The target is a MarR family transcriptional regulator from the Terrabacteria group. Its site is largely helical, with nonpolar side chains bordered by polar and charged ones.

The target sequence: MIRPMAASPGAELALLLLTGFHSMTDEVIAELAKRGHDGVRPVHEFALRAIDAGAETASDLGRRMDVSKQAAAKTITALQRLEYVVREADPDDARRKRLRVTPRGHEMMALGGELFDRVRDRWAAQIGDRRLKDLESDLARLTGRPPVGTDALARLDDGRPPEPE

The starting design, a 91-residue minibinder: MSEEERERDEQLLNAILGAESLYMGEKAKDLSPKSRKEFERKERRFVRMVRRLYESGDLRGNLRKIFIQFLFLESDLDEIRERDEREREEE

Structure prediction before any mutation:
């Protein structure tokens, strides 16, 4: 059962953090679309970075993202339609195909990073450089996960949380 | 697990599920009844996964998994919304 949130300060905080995330990504996605990268969603960014970090098959990607092979394959199909990923002959074995990020995919990831930095700069202009740095520091401390940012997204790759049990 | 740890995990569970419900609910508000049922089936699977992690004491150790699954749920919702809008426009 899902509870209403109206009176829960903890749920309100979680929603503020989620809203902050989506505020940044919505701006980045809108600008990416204007610059020739239409149709990008956050799940595509995560998957593309995992492929760039070494996920070569749908099975590899599914394992790294902790989703089914079917969900990973669907995401790979979307990335191929966006022209960010191709299947390429393995240099060591021409019978095998592996996923590779295209130059267009690398362009999208680089531009996305620049756009996130611009959003951050606008936030700094709104609340002040010092307050933004304090916010980042507090979030890093509270989550126990420095760094927080583009690098954190890339670490969805092979950094399975393997020993929680 | 101590009683204090259990209470913190329950608060975290409620925060995750509450935030998901409010966020997705707003995005899903204009779906046709058929599309809403399709989304709600996917949403229930997400909620069950999070609750199972809570029940097994694995909630805090799997926040990354929960986040990724949330992004997939949202992607599914976006696809359902786009399809719903196209069908409306073809009338």
């Amino acid at each position: 059962m899902i509870r209403p949130m109206a009176a829960s300060p903890g749920a309100e905080l979680a929603l503020l953090l989620l809203t902050g995330f989506h505020s940044m990504t919505d701006e980045v996605i809108a600008e990416l679309a204007k610059r020739g990268h239409d149709g990008v969603r956050p799940v595509h960014e995560f998957a593309l970075r995992a492929i760039d970090a070494g996920a070569e098959t749908a099975s590899d990607l599914g394992r790294r993202m902790d989703v089914s092979k079917q969900a990973a394959a669907k995401t790979i199909t979307a990335l191929q339609r966006l022209e960010y990923v191709v299947r390429e002959a393995d240099p060591d074995d021409a019978r095998r195909k592996r996923l590779r990020v295209t130059p267009r995919g690398h362009e999208m990831m680089a531009l996305g990073g620049e756009l996130f930095d611009r959003v951050r700069d606008r936030w700094a202009a709104q609340i002040g450089d010092r307050r933004l740095k304090d916010l980042e520091s507090d979030l890093a401390r509270l989550t126990g996960r420095p760094p927080v940012g583009t690098d954190a997204l890339a670490r969805l790759d092979d950094g399975r949380p393997p020993e929680p049990e | 697990m101590s009683e204090e740890e259990r209470e913190r995990d329950e608060q975290l569970l409620n925060a995750i599920l509450g935030a998901e419900s409010l966020y997705m609910g707003e995005k899903a508000k204009d779906l046709s009844p058929k599309s809403r049922k399709e989304f709600e089936r996917k949403e229930r699977r997400f909620v069950r996964m999070v609750r199972r992690l809570y029940e097994s004491g694995d909630l805090r150790g799997n926040l990354r998994k929960i986040f990724i699954q949330f992004l997939f749920l949202e992607s599914d919702l976006d696809e359902i919304r786009e399809r719903d809008e196209r069908e409306r426009e073809e009338e």

The binder's first helix lies against target Ala11, Leu15, Leu18 and His22. Its third helix covers target Phe21, Phe46 and Met65 and reaches the charges of Arg41, Asp66 and Lys74. Every structure and binding effect here is computed, not measured. Each variant is built on the best design so far, called the reference, and compared with it.

Is predicted binding stronger or weaker with tyrosine in place of binder Phe70? Stronger, and this variant becomes the reference. The ring still rests against target Leu18 and His22, and its added hydroxyl hydrogen-bonds to His22. That may give tyrosine an edge over phenylalanine, but the cause is uncertain because other contacts change, including a lost salt bridge to target Asp66.

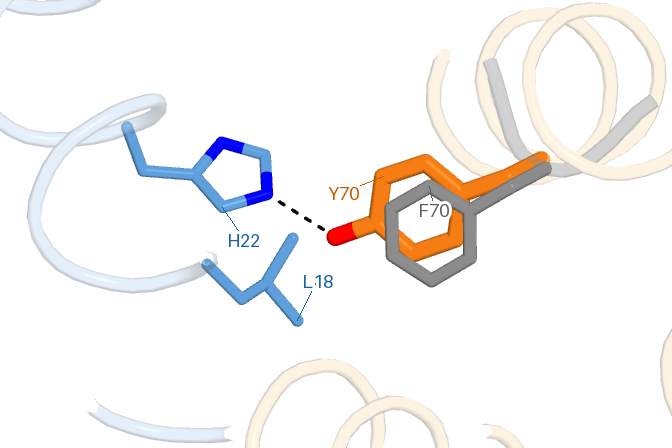
Tyrosine in place of Phe70, with the old side chain gray, the new one orange, and target Leu18 and His22 blue. The close-ups each come from a single predicted structure, whose polar contacts are dashed; some don't hold up in repeat predictions, and the text doesn't count them.

Would the binder lose grip with arginine in place of Ala19, valine in place of Tyr23 and phenylalanine in place of Tyr70? Yes, its predicted grip loosens greatly. Ala19 had touched target Leu15, and both tyrosines had hydrogen-bonded to target His22. The variant has no reliable pose, so crowding by the long arginine is only a guess.

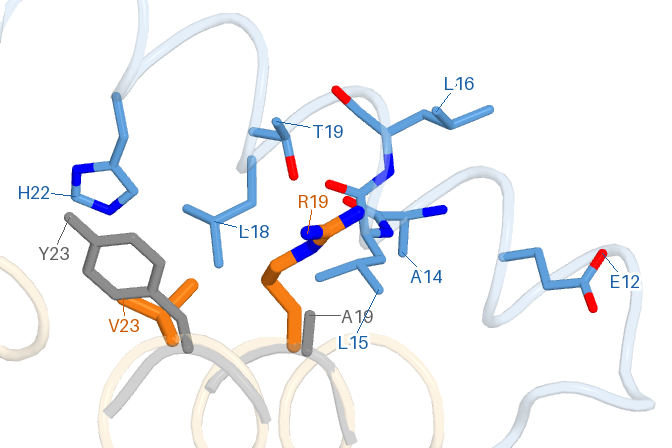
Arginine in place of Ala19 and valine in place of Tyr23, overlaid on the earlier pose near target Leu15, Leu18 and His22.

What do tyrosine in place of Lys65 and histidine in place of Glu74 do to the complex? They are predicted to weaken it. Tyr65 stays against target Asp66 and reaches Arg160, while binder His74 touches target His22 without glutamate's hydrogen bond. The whole binder also shifts, and neither swap can be blamed alone.

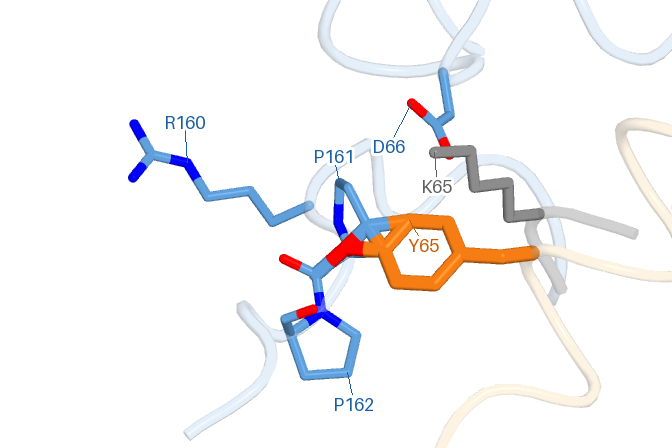
Tyrosine in place of Lys65, near target Asp66 and Arg160.

Does binding rise with threonine in place of Ala15 and arginine in place of Glu79? No, predicted binding falls sharply, and no dependable pose emerges. Ala15 had sat against target Ala11, and binder Glu79 had paired with target Lys74. Added bulk at the first spot or charge repulsion at the second could be responsible.

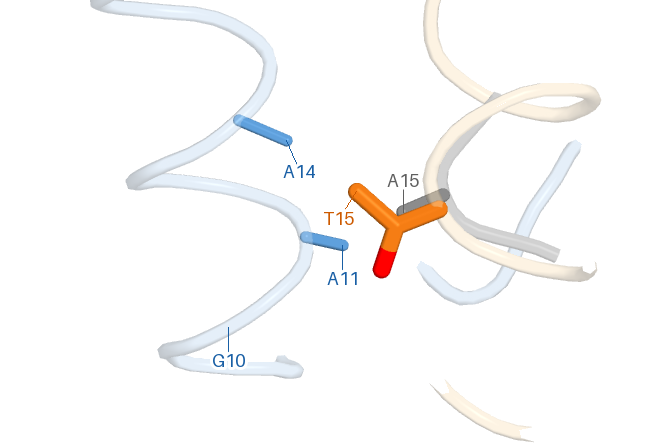
Threonine in place of Ala15, near target Gly10, Ala11 and Ala14.

Is glutamine in place of Glu74 an improvement over the reference? No, it is a predicted step backward. The hydrogen bond to target His22 gives way to a glancing contact. Binder Tyr23 also loses its bond to that histidine, and Asp78 lets go of target Arg41, suggesting that the charge helps organize this polar patch.

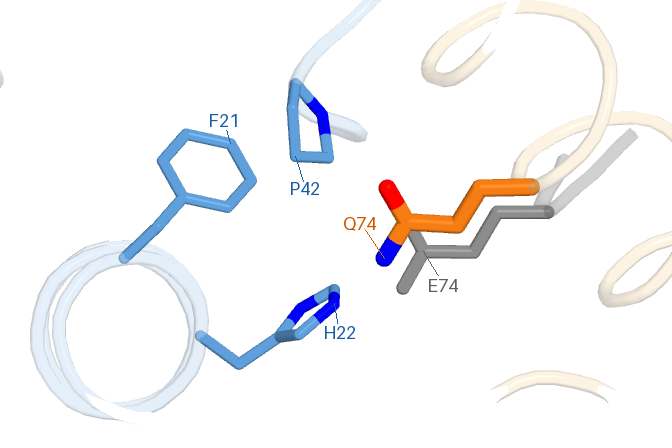
Glutamine in place of Glu74, near target Phe21, His22 and Pro42.

Is the target held more firmly with asparagine in place of Gln69 and valine in place of Phe72? Yes, far more firmly in the prediction, and both swaps enter the reference. Gln69 only grazed target Asp66, whereas the shorter asparagine hydrogen-bonds to its backbone. Phe72 pressed against target Val43, Met65, Val67 and Ala71, a patch valine merely brushes. Less bulk may let the helix settle better, though the swaps' contributions cannot be separated.

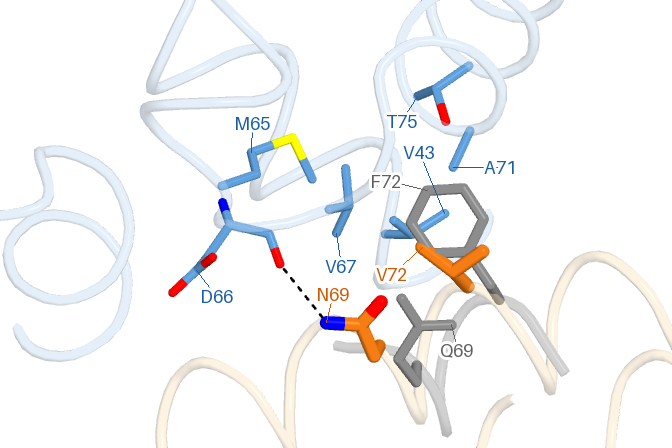
Valine in place of Phe72 and asparagine in place of Gln69, near target Val43, Asp66, Val67 and Ala71.

Stronger or weaker: how does binding fare with isoleucine in place of Leu22 and valines in place of Ile68 and Tyr70? It is predicted to be weaker. Binder position 22 still touches target Leu15. Val68 keeps target Met65 but trades Phe46 for Val67, and binder Val70 makes no lasting contact. Thinner nonpolar packing is one possible cause.

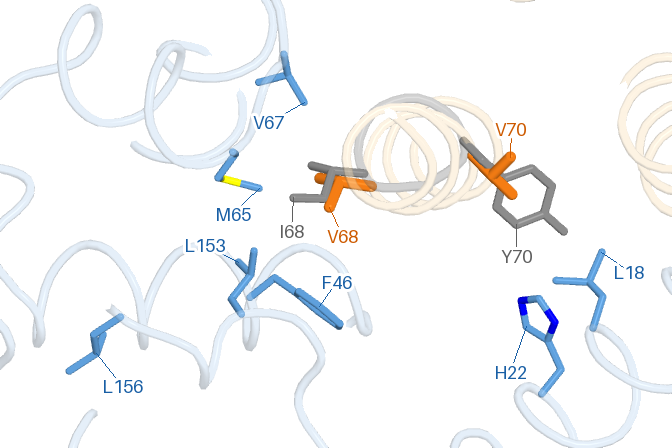
Valines in place of Ile68 and Tyr70, near target Leu18, His22, Phe46 and Met65.

Would proline in place of Asp76 cost the binder grip? Yes, its modelled grip loosens greatly. The salt bridge to target Lys74 disappears, as do those made by binder Glu79 and Glu82, although Glu74 gains one to target Arg41. Proline removes a charge and cannot donate a helical backbone hydrogen bond, so it may disturb this whole stretch.

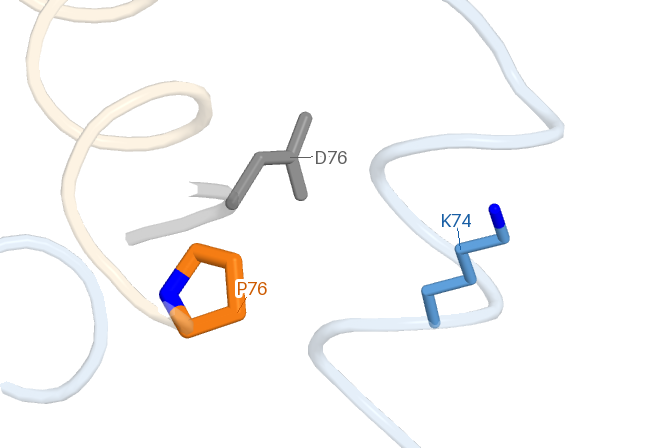
Proline in place of Asp76, near target Lys74.

What does tyrosine in place of Asn69 do to the strength of the complex? It lowers the predicted strength. The ring lies against target Val67, and the hydrogen bond moves from the backbone of target Asp66 to that of Ser68. The compact amide seems a better match for this loop.

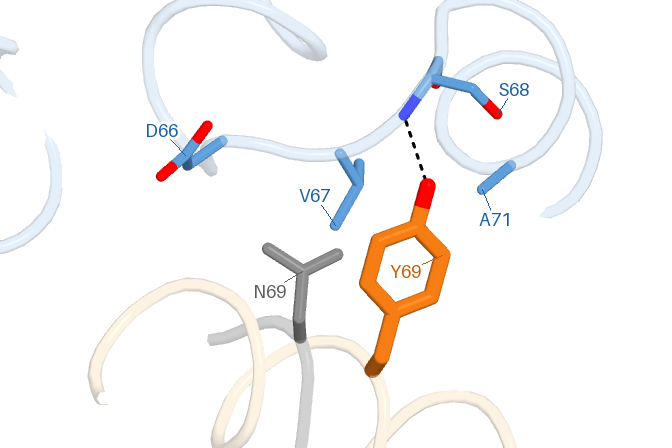
Tyrosine in place of Asn69, near target Asp66, Val67 and Ser68.

Does binding rise with serines in place of Lys65 and Asp78, and tyrosine in place of Leu71? No, computed binding falls. Ser65 gains a hydrogen bond to target Asp66, and Tyr71 gains one to target His22 while leaving Val43. However, binder positions 78 and 82 lose their salt bridges to target Arg41. The new bonds apparently do not offset the combined disruption.

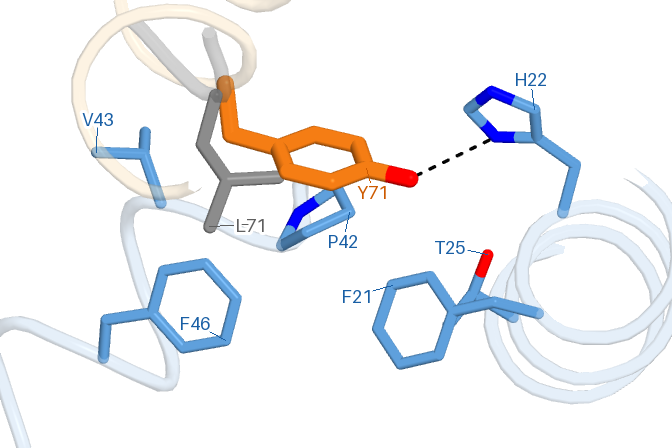
Tyrosine in place of Leu71, near target Phe21, His22, Pro42 and Phe46.

Is a variant with valine in place of Ala15, leucine in place of Lys65 and glutamate in place of Ile68 an improvement? No, it is a large predicted setback, with no trustworthy pose. Ala15 had skimmed the target helix around Ala11, Lys65 had touched target Asp66, and Ile68 had covered target Phe46 and Met65. Burying a charge on that greasy patch is a plausible cause, though unproven.

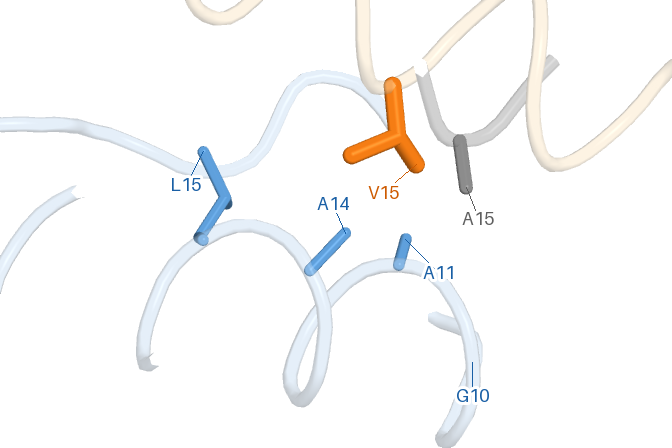
Valine in place of Ala15, near target Gly10, Ala11, Ala14 and Leu15.

Do phenylalanine in place of Leu71, serine in place of Asp78 and aspartate in place of Glu79 leave the target bound more firmly? No, about as firmly by prediction, so the reference stands. Phe71 trades target Val43 for His22, and Asp79 keeps the bridges to target Arg41 and Lys74. Ser78 gives up a bridge to that arginine while binder Ser75 gains hydrogen bonds to it, so gains and losses may cancel.

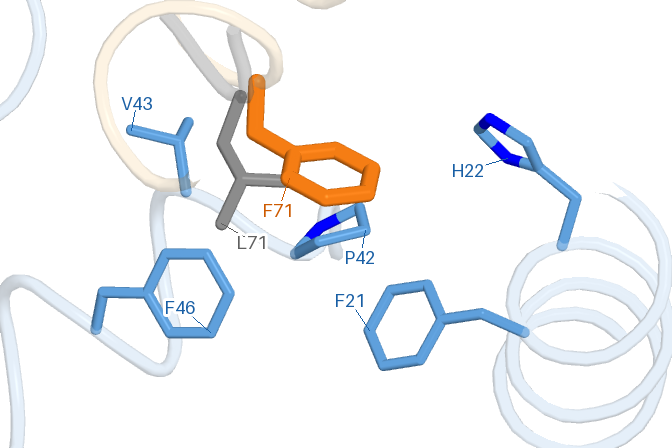
Phenylalanine in place of Leu71, near target Phe21, His22, Val43 and Phe46.

Is binding stronger or weaker with isoleucine in place of Lys65 and phenylalanine in place of Ser75? Much weaker, the prediction says. Ile65 still meets target Asp66. Where serine made little contact, Phe75 presses on target Val43, His44, Lys74 and Ala78. The binder shifts and its Arg64 loses hydrogen bonds to the target backbone, perhaps because the ring acts as a wedge.

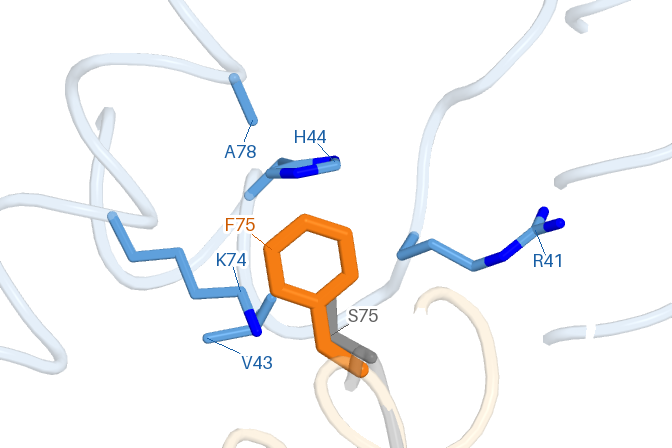
Phenylalanine in place of Ser75, near target Val43, His44, Lys74 and Ala78.

Would the binder lose grip with glycine in place of Tyr70? No, its predicted grip stays about the same, and the reference keeps tyrosine. Contacts with target Leu18 and His22 vanish, while binder Asn14 picks up target Met5. These changes do not readily explain the tie, but the ring appears dispensable in this design.

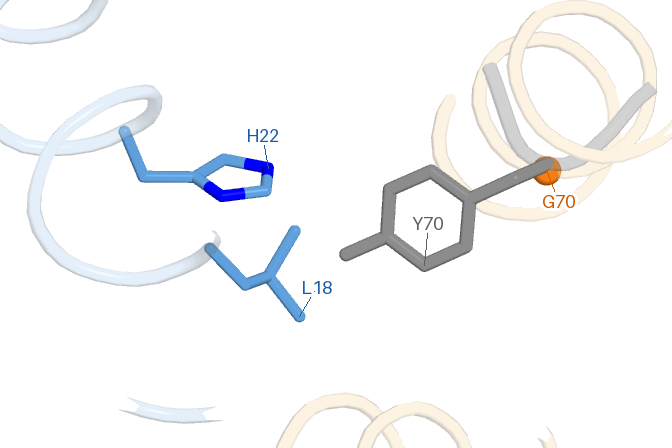
Glycine in place of Tyr70, near target Leu18 and His22.

What happens to the complex with valine in place of Tyr23, methionine in place of Asp78 and aspartate in place of Glu79? It is predicted to strengthen, and all three swaps join the reference. Val23 touches target Leu18 instead of His22. Met78 lies along target Arg41 without the old salt bridge, Asp79 keeps both of its bridges, and binder Ser75 gains hydrogen bonds to that arginine. No single swap can claim the gain.

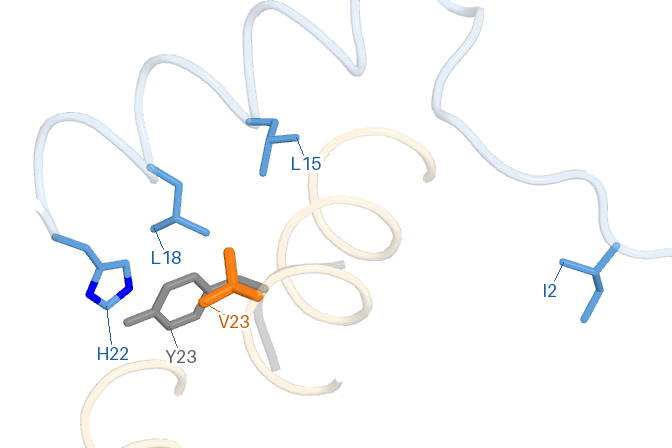
Valine in place of Tyr23, near target Leu15, Leu18 and His22.

Does binding rise with arginine in place of Lys27? No, predicted binding stays flat, and lysine is retained. Lysine hardly reached target His22, whereas arginine hydrogen-bonds to it and pairs with target Asp26. Binder Arg64 meanwhile loses its hold on target Leu156, which may offset those additions.

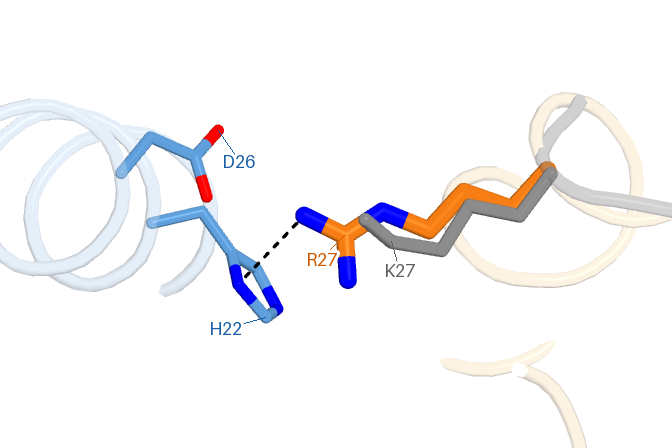
Arginine in place of Lys27, near target His22 and Asp26.

The best design overall carries Val23, Asn69, Tyr70, Val72, Met78 and Asp79. It has a confidently modelled interface and is predicted to bind far better than the start.

Its sequence: MSEEERERDEQLLNAILGAESLVMGEKAKDLSPKSRKEFERKERRFVRMVRRLYESGDLRGNLRKIFINYLVLESDLMDIRERDEREREEE

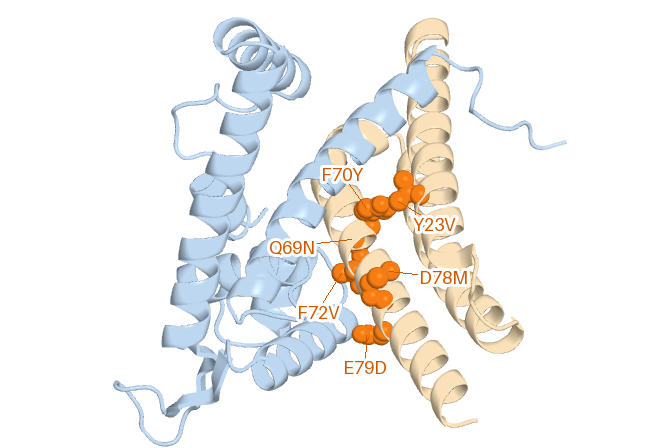
The final complex, with the target pale blue, the binder pale orange and side chains that differ from the start as orange spheres.

The predictions favor a nonpolar core on the binder's third helix, with Phe67, Ile68 and Leu71 covering target Phe21, Phe46 and Met65. On the first helix, compact Ala19 and Val23 meet target Leu15 and Leu18. Binder Arg64 and Asn69 hydrogen-bond to the target backbone, and Asn69 does well paired with a small Val72. Farther along, binder Ser75 and the acidic Asp76, Asp79 and Glu82 engage target Arg41 and Lys74. Glutamate is preferred at binder position 74, although it has no steady contact in the final complex, while 78 need not be charged and 70 need not be aromatic.

The predictions disfavor proline at binder position 76 and tyrosine at 69. With less certainty, because these swaps came with others, they also argue against added bulk at 15, 19 or 75, a negative charge at 68 and a positive charge at 79.